The target was an IS116/IS110/IS902 family transposase from Burkholderiales.

Target sequence: MQCLYCPDSSHKREEPKSDRLLDELDATVGKALAPIREHARLLTTMPGVSDLTANVIVAEIGVDMTRFPTAGHLLSWAGMCPRNDESAGKRRSTRLRLGGHWLKATLVTAAWAAVRVKTGYLHAQFLRIKARRGGKKAILAVAASMLTAAYHMLRDGTEYNDLGAGFFDHRDQSKTIKRLLKRLDDLGYAIQPLPQTA

Starting minibinder sequence: DSEDRILMIFVMVFARFIRENPDISDEEVLRIAREELLEYLEAYLLVRYIEDDVDPDSEEDQAFIDRMLARLTRLLRRLLRRRRRR

Predicted starting complex, target first:
């Protein structure tokens, strides 16, 4: 829908003058449009987020993250909040499901692609939640995590920072190692850590 | 309304895609766009099934998919014709 005119501006009322004004406005509008392009680019640094997916997300949530004081406000606005207290009695379908479901569908599409990246944090998150709640709820949780990451990336102007597939193992490993060492100690064994253990 | 919005977003994204890939054929653009929309429509139906507790209905769901793909195809063909002056 872009309308760029050649200026033959001099003496007709608007059309030729519009082309010169558009040249001047293009410099100003270019600055105004640069955040939209940069926001979409930032989102594509997240695994599973294609150019198409990024543009749908930006079109749905906008570029102004100050509308959402926290990531939780964005998630609630998108209908992806994990708590349902604010949704009192909203378990049933609503007439507005098409609008809210498109953003969710976009994020679910991205989440399926993201979890295929086996070295990534989102893959590890998916497997961890899938073991407890099944694949459908796991993918929705990953989608919510991706929207949370998008919020911070857009607010802060930063690229995606992957915590890695080992994130949960490292955190849980300390607890697991302590438990296993205690069991082995109770049985009379002493174990020393491997040199590569963090 | 929301269907129109999603289709217009697809058209806008593919207008940029065409501009960035000047050697791509009209048919390849349509193939890629239909494949991408199908993936989104399947995700949309999944969200409906889970969140609205709606049972799948293969005939109704397929009719919805076919209608949306046909609408995208028509919009993109108009875009491709205008961009190439055909």
């Amino acid at each position: 829908m872009q309308c760029l005119y050649c200026p033959d501006s001099s003496h007709k009322r608007e059309e030729p003058k519009s082309d010169r004004l558009l040249d001047e406005l293009d410099a100003t509008v270019g600055k105004a449009l640069a955040p939209i392009r940069e926001h979409a680019r930032l989102l594509t640094t997240m695994p599973g987020v294609s150019d198409l997916t990024a543009n749908v997300i930006v079109a749905e949530i906008g570029v102004d993250m100050t509308r959402f004081p926290t990531a939780g406000h964005l998630l609630s606005w998108a209908g992806m909040c994990p708590r349902n207290d604010e949704s009192a009695g909203k378990r049933r379908s609503t007439r507005l499901r098409l609008g809210g479901h498109w953003l969710k569908a976009t994020l679910v599409t991205a989440a399926w692609a993201a979890v295929r990246v086996k070295t990534g944090y989102l893959h590890a998150q998916f497997l961890r939640i899938k073991a407890r709640r099944g694949g459908k709820k796991a993918i929705l949780a990953v989608a919510a995590s991706m929207l949370t990451a998008a919020y911070h990336m857009l607010r802060d102007g930063t690229e995606y920072n992957d915590l890695g597939a080992g994130f949960f193992d490292h955190r849980d490993q300390s607890k697991t190692i302590k438990r296993l060492l205690k069991r082995l100690d109770d049985l009379g064994y002493a174990i020393q850590p491997l040199p590569q253990t963090a | 309304d929301s269907e129109d919005r999603i289709l217009m977003i697809f058209v806008m994204v593919f207008a940029r895609f065409i501009r960035e890939n000047p050697d791509i054929s009209d048919e390849e653009v349509l193939r890629i766009a239909r494949e991408e929309l199908l993936e989104y429509l399947e995700a949309y139906l999944l969200v409906r099934y889970i969140e609205d507790d709606v049972d799948p209905d293969s005939e109704e769901d397929q009719a919805f998919i076919d209608r949306m793909l046909a609408r995208l195809t028509r919009l993109l063909r108009r875009l491709l014709r205008r961009r190439r002056r055909r």

All structures and binding outcomes described here were computed, and none was tested by experiment.

## Variant 1: F10D

In the calculations, F10D, in the binder's first helix, appeared to compromise binding. F10 had rested against target L52, whereas the aspartate variant could not be placed reliably on the target. A short, charged side chain was probably a poor partner for the nonpolar leucine. The starting design remained the template, the best design so far and the basis for the next mutation.

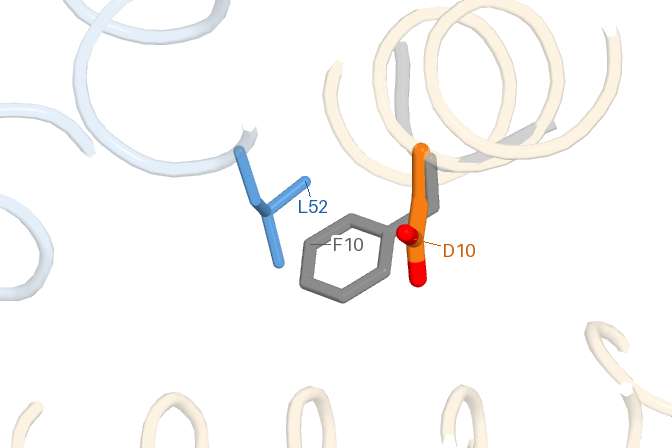
F10D near target L52, overlaid on the template's pose, with the old side chain in gray, the new one in orange and the target residue in blue. Dashes in these pictures mark polar contacts in a single prediction; the discussion ignores those that don't recur across predictions.

## Variant 2: E51L

With E51L in the second helix, the binder's hold on the target was predicted to stay about the same. E51 had lain against target K104 and formed a salt bridge with it, which leucine cannot do. The charge pair may have been dispensable, but the variant's placement was too uncertain to establish this. The template kept E51.

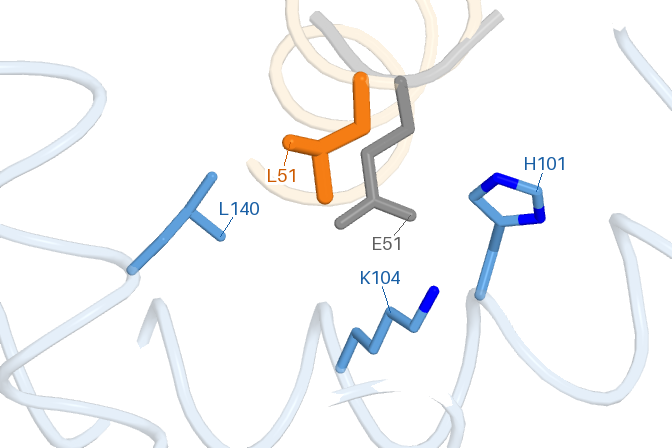
E51L overlaid on the template's pose, with target H101, K104 and L140.

## Variant 3: L41F

The binding prediction for L41F, in the second helix, was essentially no change. Phenylalanine touched target W102 as leucine had, while binder Y44 lost its contact with that tryptophan. The larger ring seemed to redistribute the packing without improving it, and it was not adopted.

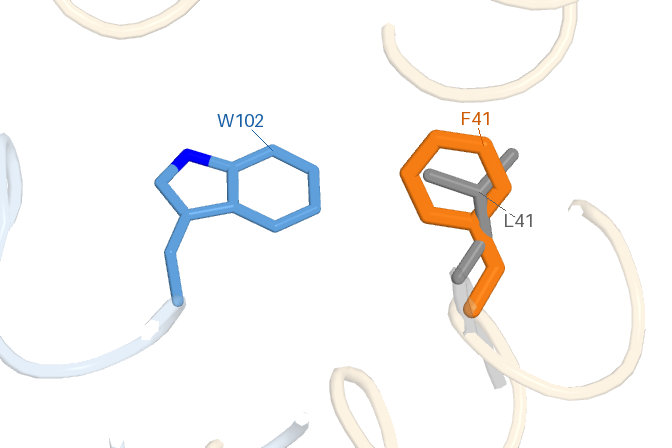
L41F beside target W102, with the template overlaid on the new pose.

## Variant 4: F10Y

Our calculations indicated that F10Y disfavored complex formation. Tyrosine preserved the ring that had met target L52, yet no dependable pose emerged. Together with F10D, this suggested that the site tolerated polar groups poorly, perhaps because even a hydroxyl is costly to bury without a hydrogen-bonding partner. F10 was retained.

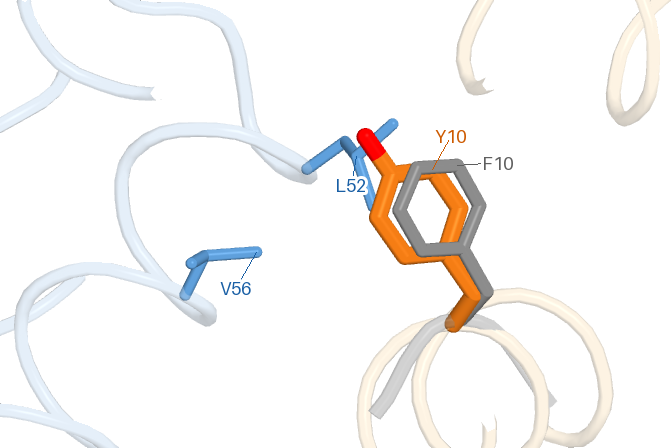
F10Y overlaid on the template's pose, with target L52 and V56.

## Variant 5: Y44R

As modelled, Y44R appeared to be neutral for binding. From the second helix, Y44 had leaned on target H101 and W102. Arginine can also stack against aromatic rings, but this variant's position on the target was uncertain, so its contacts could not explain the result. The template was unchanged.

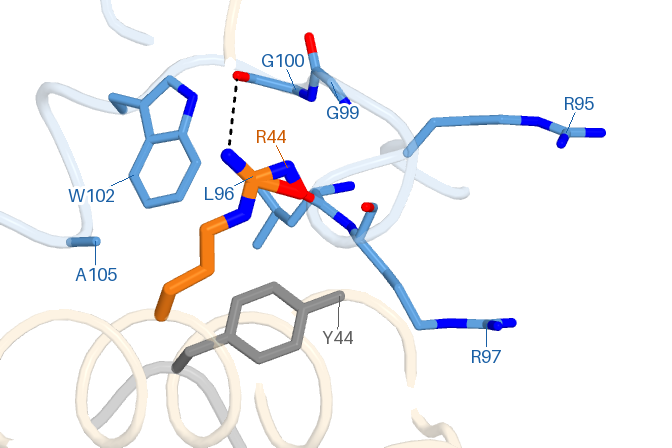
Y44R with target R95, L96, R97, G99, G100, W102 and A105.

## Variant 6: R48Q

With R48Q present, the binder's grip was expected to hold steady. R48, in the second helix, had only grazed target H101. Glutamine instead lay against target R95 and hydrogen-bonded to its backbone, and the binder shifted on the target. These new interactions brought no clear net benefit, so the mutation was set aside.

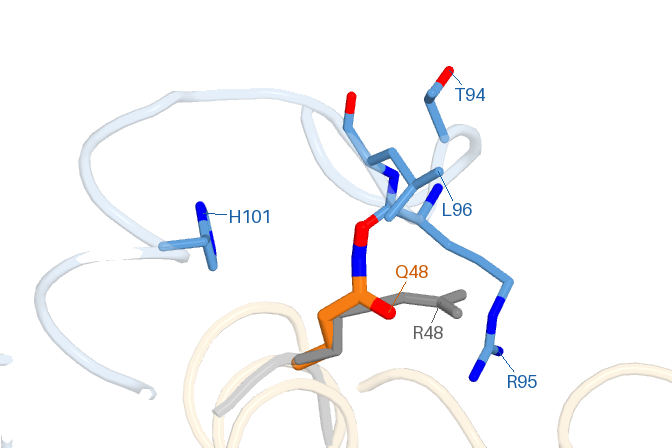
R48Q with target T94, R95, L96 and H101, the template overlaid on the new pose.

## Variant 7: L46F

The binding prediction for L46F was a gain. Leucine at this second-helix position had scarcely reached target V108 and W112, whereas phenylalanine settled against both, and against K136 and L140 as well. Elsewhere, binder V11, A43 and D52 gained contacts with target L25, W112 and H101, respectively. The larger ring probably covered a mostly nonpolar patch that leucine had been too small to fill. This variant became the template.

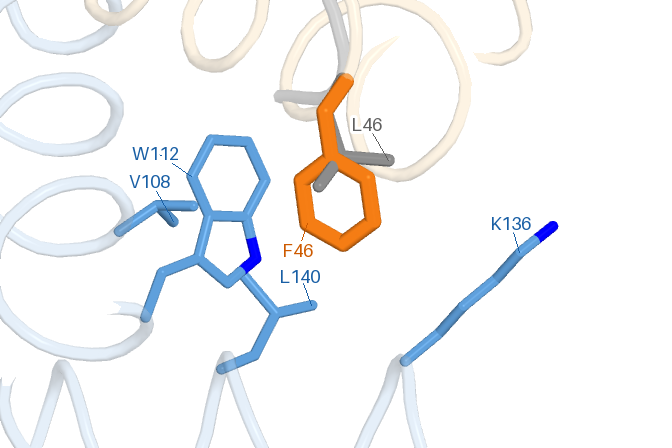
L46F with target V108, W112, K136 and L140, the earlier binder overlaid on the new pose.

## Variant 8: Y40A

Our calculations indicated that Y40A worked against complex formation. In the template, this second-helix tyrosine had touched target L52, T53, T106 and T109 and hydrogen-bonded to the backbone and side chain of T53. The alanine variant had no reliable pose. Its methyl group probably left too much space unfilled, although this mutation alone could not separate lost packing from lost hydrogen bonding. It was discarded.

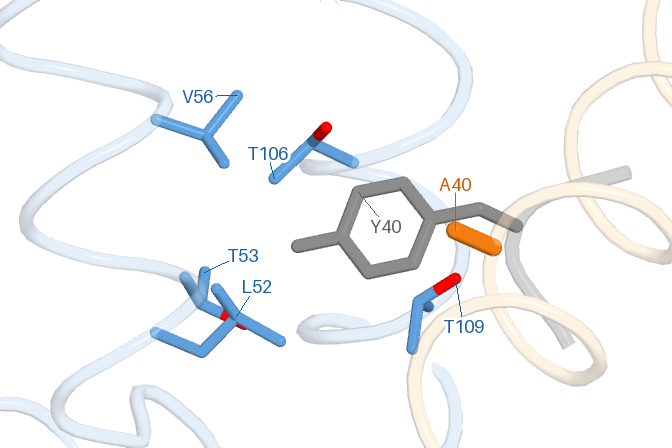
Y40A with target L52, T53, V56, T106 and T109.

## Variant 9: V13F

According to the modelling, V13F appeared to boost binding. Valine in the first helix had contacted target L52 and N55; phenylalanine kept both and extended to target D51. Binder D52 lost its contact with target H101, but the broader surface covered by the ring plausibly mattered more. V13F joined L46F in the template.

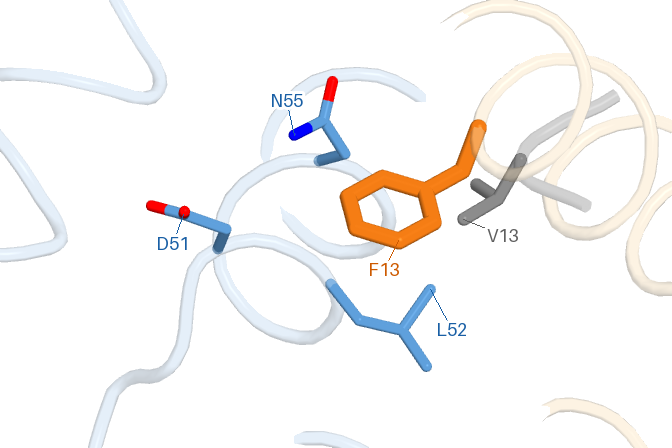
V13F with target D51, L52 and N55.

## Variant 10: Y40L

With Y40L in place, the binder's hold was predicted to tighten greatly. In the current template, tyrosine had hydrogen-bonded to target T53 and rested on V56, T106 and T109. Leucine gave up the hydrogen bond and nestled against target W102, A105 and T106. Binder E39 also gained a contact with target W112, while binder F64 lost one with W102.

Read alongside Y40A, the result suggested that this site needed well-fitting nonpolar bulk more than a hydrogen bond. Alanine was presumably too small, and tyrosine less suited in shape than leucine. Y40L was carried forward with V13F and L46F.

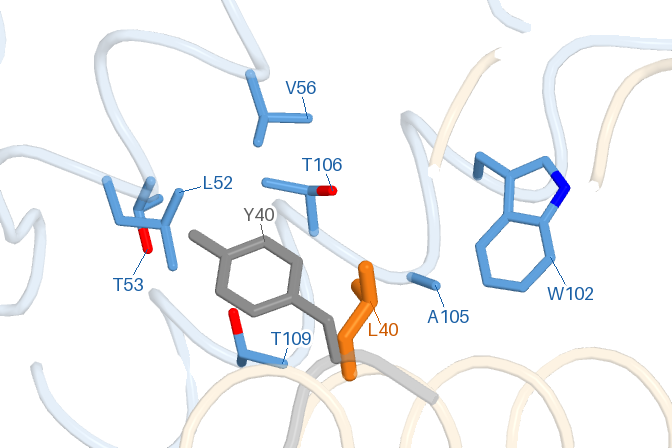
Y40L with target L52, T53, V56, W102, A105, T106 and T109.

## Variant 11: M12G

The computed verdict on M12G was no real change in binding. Methionine in the first helix had touched target L25, whereas glycine made no lasting contact. Binder F64 meanwhile regained its contact with target W102. Either the methionine contributed little or its loss was offset elsewhere. The template kept M12.

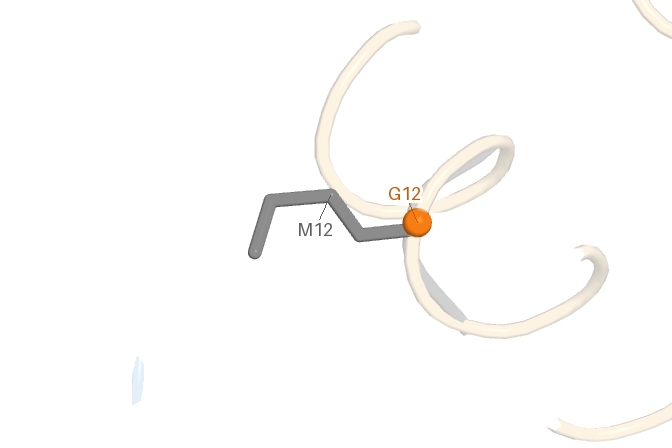
M12G with the template overlaid on the new pose and no target residue near enough to draw.

## Variant 12: E39N

Our calculations indicated that E39N was neutral toward complex formation. Glutamate in the second helix had lain against target T109 and W112, which the shorter, uncharged asparagine only brushed. Neither the charge nor close contact seemed essential here, and the mutation was not kept.

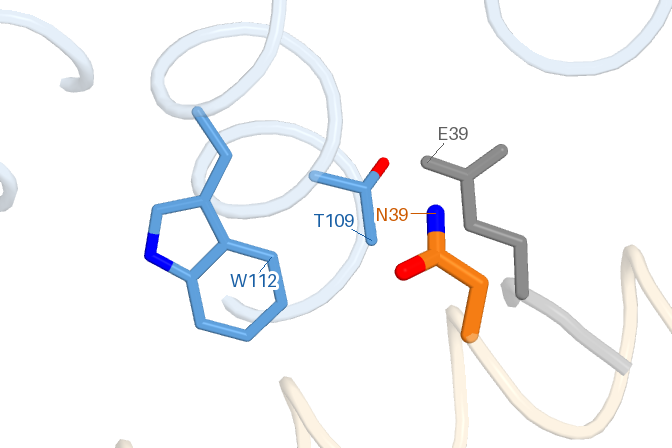
E39N with target T109 and W112.

## Variant 13: E39R

In the model, E39R appeared to leave binding much as it was. Arginine maintained the contact with target T109 but not with W112, and binder R16 gained a salt bridge to target D51. With negative, neutral and positive side chains faring alike, position 39 seemed to have little charge preference. E39 stayed in the template.

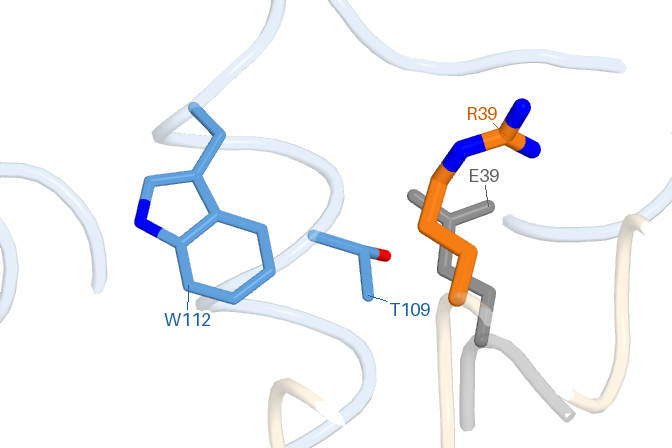
E39R with target T109 and W112.

## Variant 14: L79A

With L79A in the third helix, the binder was predicted to hold on about as firmly as before. Leucine and alanine both only skimmed target L22, so there was probably little to lose. Binder M12, F14 and R82 picked up contacts with target V29, L52 and L22, respectively, without evident benefit. The template was unchanged.

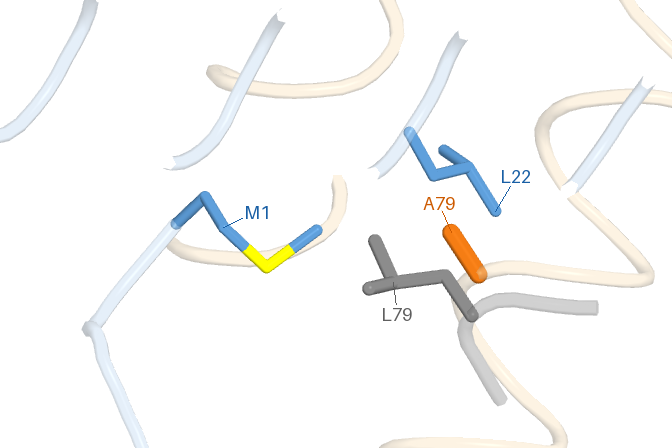
L79A with target M1 and L22.

## Variant 15: E51D

The binding prediction for E51D was no appreciable change. Aspartate preserved the salt bridge to target K104 but, being shorter, no longer lay along the lysine. Binder F64 and R82 gained contacts with target W102 and L22, respectively. Like the less certain E51L result, this suggested a tolerant position, and E51 was retained.

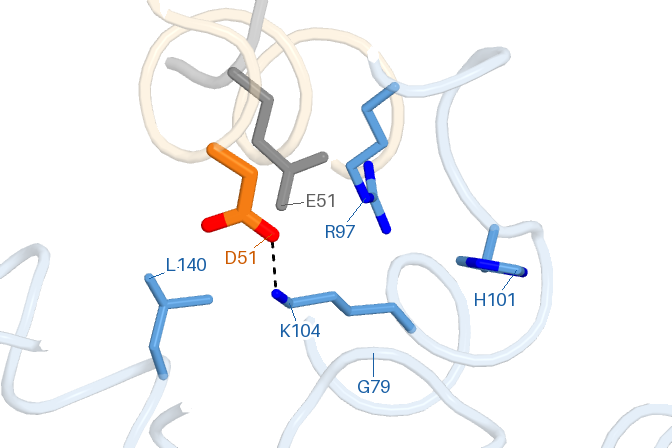
E51D with target G79, R97, H101, K104 and L140.

## Variant 16: D52Q

Our calculations indicated that D52Q neither favored nor disfavored complex formation. Aspartate in the second helix had made glancing contact with target H101, and glutamine found no consistent partner. The backbone of binder S2 gained a hydrogen bond to target W102, while binder R16 lost contact with target R37. Position 52 seemed peripheral, and the mutation was left out.

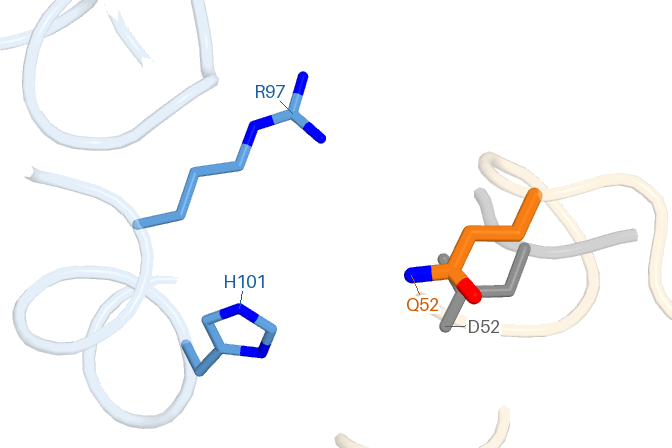
D52Q with target R97 and H101.

## Variant 17: L40I

As computed, L40I appeared to be neutral for binding. Of leucine's contacts with target W102, A105 and T106, isoleucine kept only that with W102. Binder Y44 lost contact with target H101, and the backbone of binder S2 gained a hydrogen bond to W102. An aliphatic side chain of this size apparently served with either branching pattern. The template kept L40.

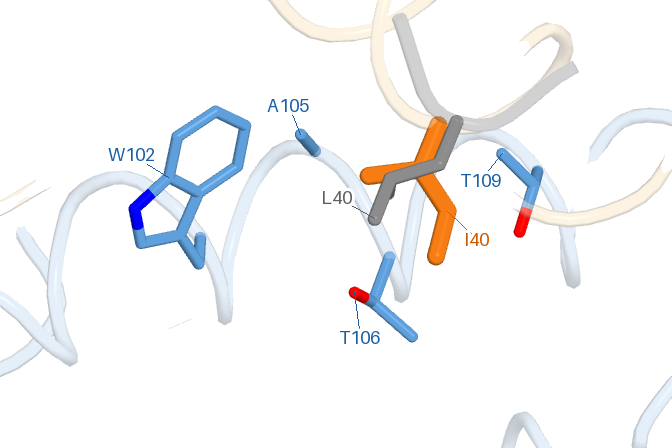
L40I with target W102, A105, T106 and T109.

## The resulting design

The best design combined V13F, Y40L and L46F. It was predicted to bind far better than the starting design, and its interface was modelled with confidence.

Final sequence: DSEDRILMIFVMFFARFIRENPDISDEEVLRIAREELLELLEAYLFVRYIEDDVDPDSEEDQAFIDRMLARLTRLLRRLLRRRRRR

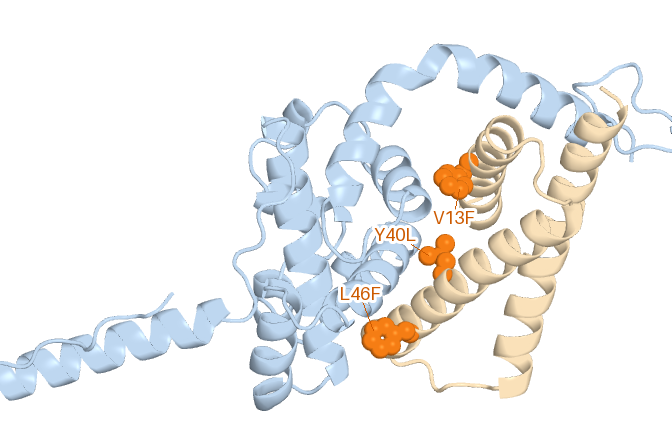
The final complex, with the target in pale blue, the binder in pale orange and the side chains changed by V13F, Y40L and L46F as orange spheres.

The predictions favored a binder whose first two helices carried well-fitted nonpolar side chains. On the first, these were F10 against target L52 and F13 across target D51, L52 and N55. On the second, they were leucine or isoleucine at position 40, beside target W102, and phenylalanine at position 46, among target V108, W112, K136, I139 and L140. Binder I6, L41, Y44 and M68 also gathered around W102.

Salt bridges accompanied this packing, joining binder R5 to target E60, E20 to R37, E51 to K104, R78 to D19, and R82 to D23 and D26. Of these binder residues only E51 was mutated, so the value of the others remained untested. The mutations tried at positions 12, 39, 41, 44, 48, 51, 52 and 79 made little predicted difference, even when they added contacts.

For this target, the predictions argued against a polar or charged group at position 10 and against a very small side chain at position 40, where tyrosine also fell well short of leucine. They favored phenylalanine at positions 10, 13 and 46, together with a medium-sized aliphatic residue at position 40.